Editing a nanobody against Toxin Doc

The target is the bacterial Toxin Doc: MRCVAWRSEWRKRAALDLPQRLRVVHKLQLDELGGQEGVRDEGLLDSALQRPRNQWAYAQADPAMMAAVYAHGIAKNHPFIDGNKRTAGVVCDTFLALNGFLVEASNNEWYEAVLGLAAGEVSDQQFAQWLRDHLVESAR

The starting nanobody, numbered sequentially rather than by an antibody scheme: QVQLQESGGGLVQAGGSLRLSCAASGSISIFQRMTWYRQAPGKQREWVATMDYFEIIAYASSVEGRFTLSRDNAKNTVYLQMNSLKPEDTAVYYCNLNFFFDEYWGQGTQVTVSS

Structure prediction before any mutation:
Amino acid sequence: MRCVAWRSEWRKRAALDLPQRLRVVHKLQLDELGGQEGVRDEGLLDSALQRPRNQWAYAQADPAMMAAVYAHGIAKNHPFIDGNKRTAGVVCDTFLALNGFLVEASNNEWYEAVLGLAAGEVSDQQFAQWLRDHLVESAR
Amino acid sequence: QVQLQESGGGLVQAGGSLRLSCAASGSISIFQRMTWYRQAPGKQREWVATMDYFEIIAYASSVEGRFTLSRDNAKNTVYLQMNSLKPEDTAVYYCNLNFFFDEYWGQGTQVTVSS
Repeated sequence: MRCVAWRSEWRKRAALDLPQRLRVVHKLQLDELGGQEGVRDEGLLDSALQRPRNQWAYAQADPAMMAAVYAHGIAKNHPFIDGNKRTAGVVCDTFLALNGFLVEASNNEWYEAVLGLAAGEVSDQQFAQWLRDHLVESAR
Repeated sequence: QVQLQESGGGLVQAGGSLRLSCAASGSISIFQRMTWYRQAPGKQREWVATMDYFEIIAYASSVEGRFTLSRDNAKNTVYLQMNSLKPEDTAVYYCNLNFFFDEYWGQGTQVTVSS
């Protein structure tokens, strides 16, 4: 048994807040770490953010699977000029936080998981399982 | 470069309280996560609490309800308020600041809870 239950009080906030929070964190990481900020292709970004919401409506995915599909979309579509691998990690982290979960993992574990996903060596399902194994519930 | 310095540790009776501080030399708003860990002698490091950039917080079950994580961006400082302390809370407490792929650690502050 490896699924994570949705936290009912949290579910609806992710769809409204995720794009705004993602852009904030994307800018912050580039301001600190360097690289050219900005969106290379708004259509690819919209697609990466919309596809998981459509799948959730039909596929009954748990929060971890949704987060994994968000991360894969950013990693695959490269909607930003720079920092897409970091932003792929950020988007799944932000989605989970908006749904009442935090991922407890070392920096190196995060890096390896996201790199594997971006390289196609780790599937969405495998990445989702890694997330499930590291989720903690945020305080009420 | 960001440098972290913990303070506020010490010796306290069981049932007492301490407030740990983690002061950053750079802006703390550049972190994705701020985490406290602790390590007792002879044991593996244990996760205690994490706060993300948007102040979403999670606690280990062993401290939930007793410990409260907060921050003051004006002072570039994160606080861990530890109430109802138990001898089992005795450890060196470490502050960790993570900005996805970049990680910073403090040197630790000793907390000792006497029975």

Every structure and outcome here comes from computation, not from measurement.

Problem. True or false: editing the binder's serine 29 to valine, asparagine 98 to lysine and phenylalanine 101 to tryptophan weakens predicted binding.

Solution. True, predicted binding is weaker, and the starting design remains the running best. There, Ser29 only brushes target Leu28, Asn98 hydrogen-bonds to target Asn107, and Phe101 rests against target Arg86 and Tyr111. The mutant cannot be placed reliably, so its contacts cannot tell us which edit hurts.

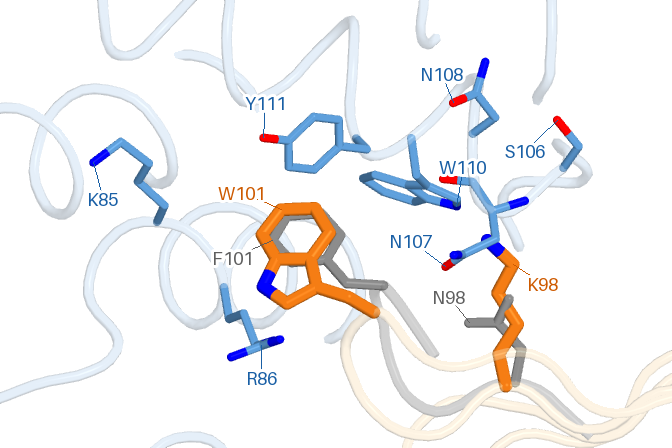
Phenylalanine 101 to tryptophan and asparagine 98 to lysine, overlaid on the earlier pose near target Arg86, Asn107 and Tyr111, with old side chains gray, new ones orange and target residues blue. Only one of the repeated predictions is pictured each time, with dashes for its possible hydrogen bonds; the text goes by what most predictions agree on, which may be fewer bonds.

Problem. Would the binder be predicted to bind better or worse after editing arginine 33 to phenylalanine?

Solution. Far worse, by prediction. Arg33 makes a salt bridge with target Asp93 and a hydrogen bond to the backbone of target Val103. Phenylalanine's side chain can make neither, which probably explains why no dependable bound arrangement emerges.

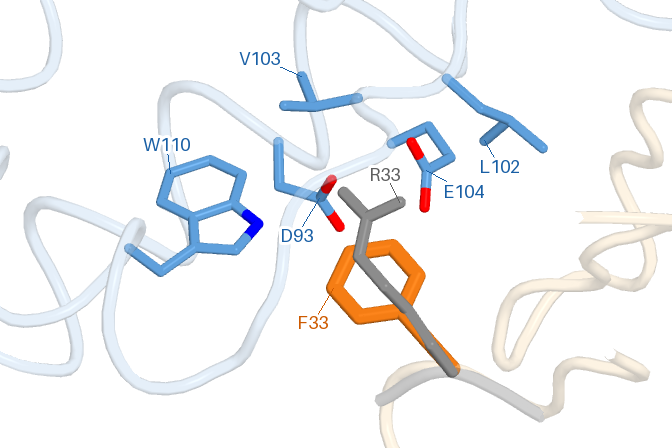
Arginine 33 to phenylalanine, overlaid on the earlier pose near target Asp93 and Val103.

Problem. Would you expect arginine 33 to tyrosine, phenylalanine 100 to tyrosine and phenylalanine 101 to leucine to loosen the binder's hold?

Solution. Yes, the modelled hold loosens greatly. The edits remove the charge that pairs with target Asp93 and alter both side chains lying against target Arg86. The mutant's placement is uncertain; losing Arg33 may matter again, but the other edits could contribute.

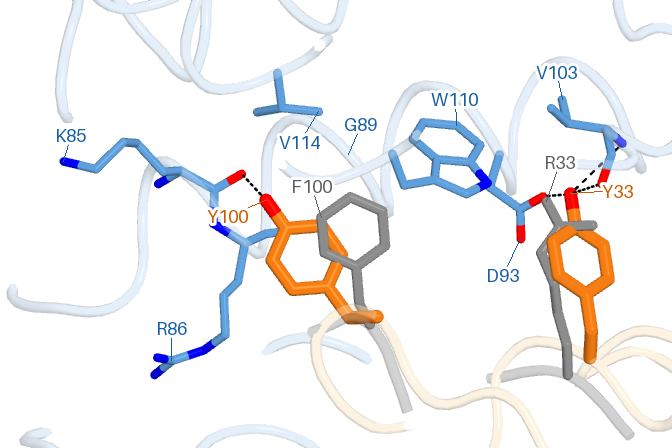
Phenylalanine 100 to tyrosine and arginine 33 to tyrosine, with target Arg86, Asp93 and Trp110.

Problem. True or false: editing the binder's isoleucine 57 to tryptophan and phenylalanine 100 to glutamine weakens predicted binding.

Solution. True, it is predicted to be much weaker. Ile57 bonds to target Ala139 through its backbone, which tryptophan could also do. Phe100 sits against target Gly89, Trp110 and Val114, a nonpolar patch that may suit glutamine poorly. With no trustworthy structure for the mutant, that remains a suspicion.

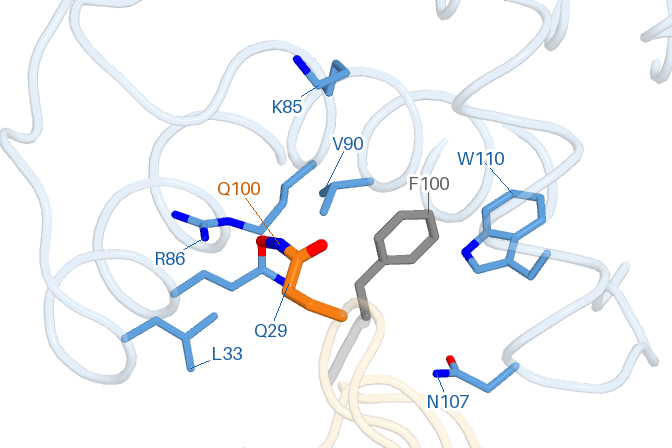
Phenylalanine 100 to glutamine, with target Arg86, Val90 and Trp110.

Problem. Would the binder be predicted to bind better or worse after editing phenylalanine 101 to tyrosine?

Solution. Far worse, according to the prediction. Phe101 lies against target Arg86 and Tyr111, and tyrosine adds only a hydroxyl. Perhaps that group lacks room or a bonding partner, but the mutant's position is too uncertain to say.

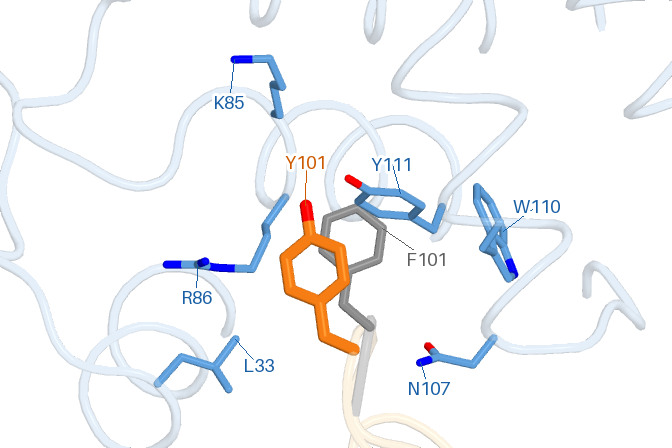
Phenylalanine 101 to tyrosine, with target Arg86, Trp110 and Tyr111.

Problem. Would you expect aspartate 52 to tyrosine to loosen the binder's hold?

Solution. No, the predicted hold tightens, and this mutant becomes the running best. Asp52 puts a negative charge beside target Asp93, whereas Tyr52 lays a neutral ring against target Asp93, Ala97 and Leu102. Less repulsion and more packing probably both help. Nearby, binder Gln32 and Tyr53 gain hydrogen bonds to target Thr94 and Gln29, respectively.

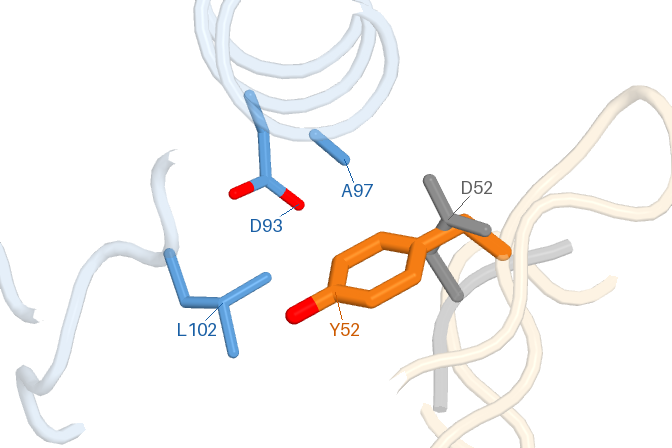
Aspartate 52 to tyrosine, with target Asp93, Ala97 and Leu102.

Problem. True or false: editing the binder's phenylalanine 54 to asparagine gives weaker predicted binding than the running best.

Solution. True, predicted binding falls sharply. Phe54 covers target Arg21, Val25 and Thr94, while the small, polar Asn54 only grazes target Leu98. Binder Tyr53 also loses its contacts with target Gln29 and Val90. In this setting, nothing seems to make up for the missing ring.

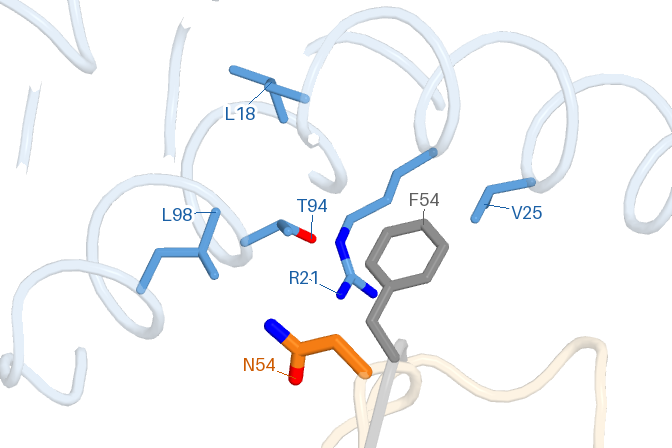
Phenylalanine 54 to asparagine, with target Arg21, Val25, Thr94 and Leu98.

Problem. Would the binder be predicted to bind better or worse after editing tyrosine 53 to arginine?

Solution. Far worse, as modelled. Tyr53 nestles against target Val25 and Val90 and hydrogen-bonds to target Gln29. Arg53 merely skims this area, and a flexible, charged chain is probably a poor match for the valines.

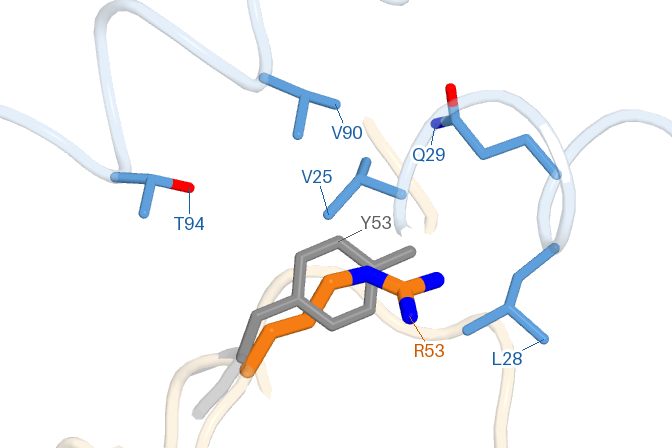
Tyrosine 53 to arginine, with target Val25, Gln29 and Val90.

Problem. Would you expect alanine 58 to isoleucine and phenylalanine 100 to methionine to loosen the binder's hold?

Solution. No, the computed hold tightens, and both edits join the running best. Ile58 keeps alanine's contact with target Leu102 and also reaches target Ser138. Met100, nonpolar but flexible, fits against target Gly89, Val90, Asp93 and Trp110 as the ring does, and leans on target Arg86 too. Binder Tyr59 gains a backbone hydrogen bond to target Ala139. Either edit, or both, could account for the gain.

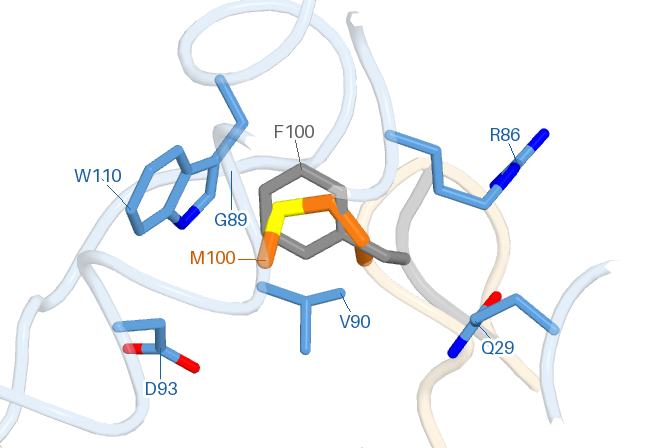
Phenylalanine 100 to methionine, with target Arg86, Gly89, Val90 and Trp110.

Problem. True or false: editing the binder's phenylalanine 54 to tyrosine, phenylalanine 99 to glutamate and phenylalanine 101 to isoleucine weakens predicted binding.

Solution. True, and the predicted loss is large. Tyr54 gives up the contacts with target Arg21, Val24 and Val25. Glu99 hardly reaches the target, bringing a negative charge where Phe99 meets target Glu32 and Leu33. Ile101 keeps target Arg86 but loses target Lys85, Trp110, Tyr111 and Val114. Packing thins at every edited site, so the blame may be shared.

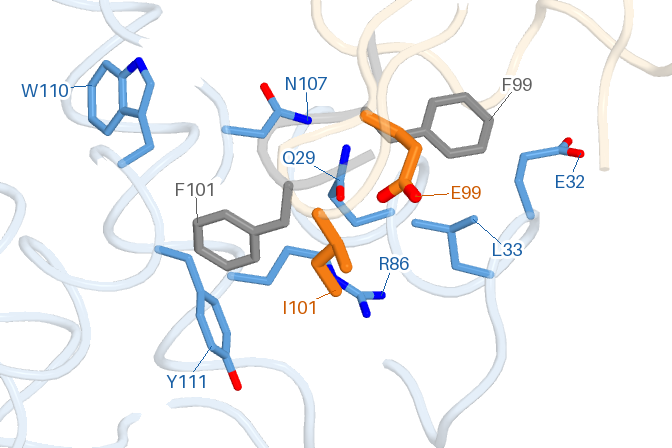
Phenylalanine 101 to isoleucine and phenylalanine 99 to glutamate, with target Glu32, Leu33, Arg86 and Trp110.

Problem. Would the binder be predicted to bind better or worse after editing glutamine 32 to histidine, phenylalanine 54 to asparagine and glutamate 55 to aspartate?

Solution. Better, by prediction, and all three edits enter the running best. His32 keeps glutamine's hydrogen bond to target Asp93 and adds packing against it. Asn54 touches target Arg21 and bonds to it through the backbone, while Asp55 forms a salt bridge with that arginine, unlike Glu55, which has no lasting contact. Asn54 alone fares badly in an earlier mutant, so context seems to matter: a polar grip on target Arg21 may compensate for the ring, though no edit can take sole credit.

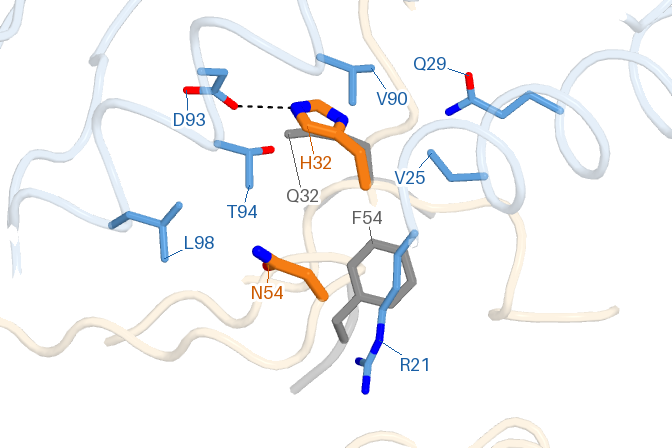
Glutamine 32 to histidine and phenylalanine 54 to asparagine, with target Arg21, Val90 and Asp93.

Problem. Would you expect isoleucine 30 to glutamine to loosen the binder's hold?

Solution. Yes, the predicted hold loosens. Ile30 presses against target Leu28 and Glu32, its backbone bonding to target Gln29. Gln30 keeps only a glancing contact with target Glu32, suggesting that the branched, nonpolar side chain helps seat this loop.

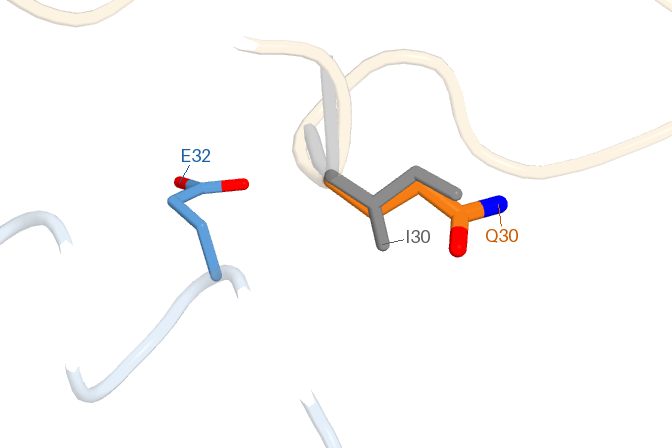
Isoleucine 30 to glutamine near target Glu32, with the old binder overlaid on the new pose.

Problem. True or false: editing the binder's serine 29 to phenylalanine gives weaker predicted binding than the running best.

Solution. True, modelled binding weakens. Ser29 just brushes target Val25 and Leu28, and the larger Phe29 finds no consistent partner. Binder Ile30 loses its bond to target Gln29, and binder Tyr52 loses contact with target Asp93 and Thr94, so the cost may be indirect.

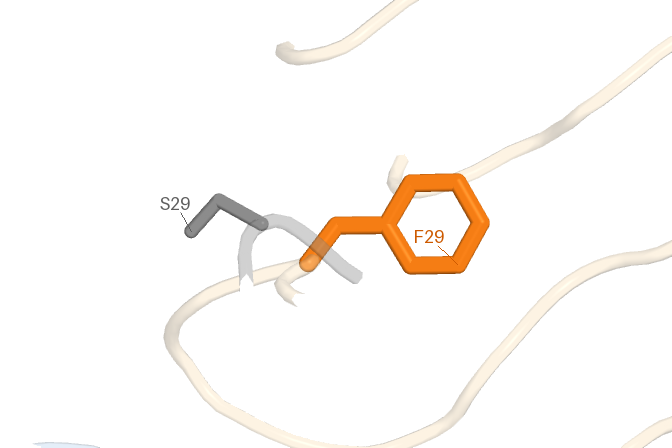
Serine 29 to phenylalanine, with the old binder overlaid on the new pose and no target residue close enough to draw.

Problem. Would the binder be predicted to bind better or worse after editing tyrosine 52 to histidine?

Solution. Far worse, as computed. His52 hydrogen-bonds to target Asp93 and still meets target Ala97, but lacks tyrosine's packing against target Asp93 and Thr94. Binder Tyr53 also loses target Leu22 and Val90. The larger ring's fit appears to be worth more than the new bond.

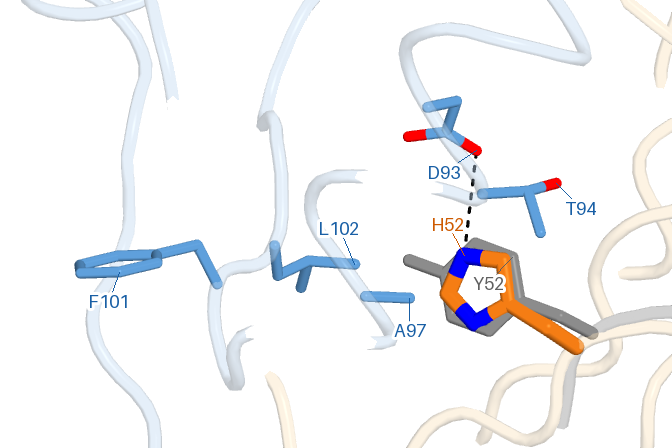
Tyrosine 52 to histidine, with target Asp93, Thr94 and Ala97.

Problem. Would you expect tyrosine 52 to glutamate and tyrosine 53 to phenylalanine to loosen the binder's hold?

Solution. Yes, the predicted hold loosens greatly. Glu52 would return a negative charge to the neighborhood of target Asp93, and Phe53 drops the hydroxyl from a ring lying against target Val25, Val90 and Thr94. Repulsion is plausible, but no reliable complex emerges, and the two effects cannot be separated.

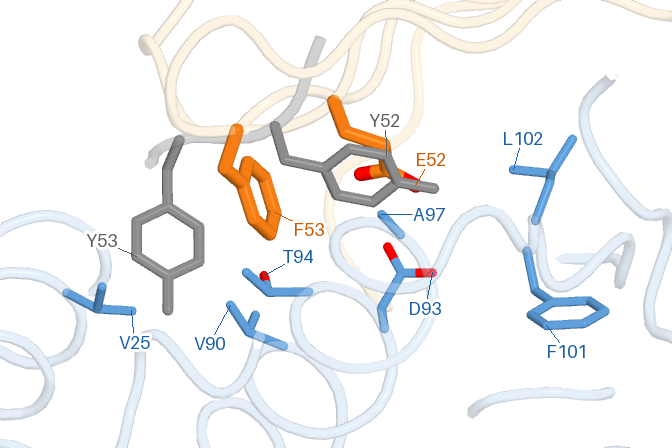
Tyrosine 53 to phenylalanine and tyrosine 52 to glutamate, with target Val25, Val90, Asp93 and Ala97.

The overall best design carries His32, Tyr52, Asn54, Asp55, Ile58 and Met100. It is predicted to bind far better than the start, with a confidently modelled interface.

Its sequence: QVQLQESGGGLVQAGGSLRLSCAASGSISIFHRMTWYRQAPGKQREWVATMYYNDIIIYASSVEGRFTLSRDNAKNTVYLQMNSLKPEDTAVYYCNLNFMFDEYWGQGTQVTVSS

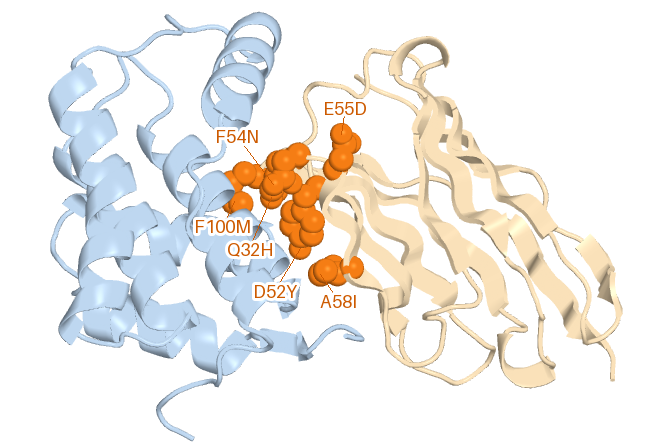
The whole final complex, with the target pale blue, the binder pale orange and side chains that differ from the start as orange spheres.

What, then, does this target want? Around target Asp93, the predictions favor a binder with arginine at 33 for the salt bridge, a hydrogen-bonding side chain at 32, and tyrosines at 52 and 53 lying across the neighboring helical surface. Near target Arg86 and Trp110, they favor nonpolar binder residues: methionine or phenylalanine at 100 and phenylalanine at 101, with Phe99 reaching target Leu33. At the edges, they favor binder Ile30 against target Leu28 and, as parts of combined edits, binder Ile58 against target Leu102 and binder Asn54 with Asp55 at target Arg21.

The predictions disfavor a binder with an acid or histidine at 52, an aromatic ring at 33, arginine at 53, glutamine at 30, phenylalanine at 29 or even an added hydroxyl at 101. They also disfavor giving up the ring at 54 unless other contacts take its place.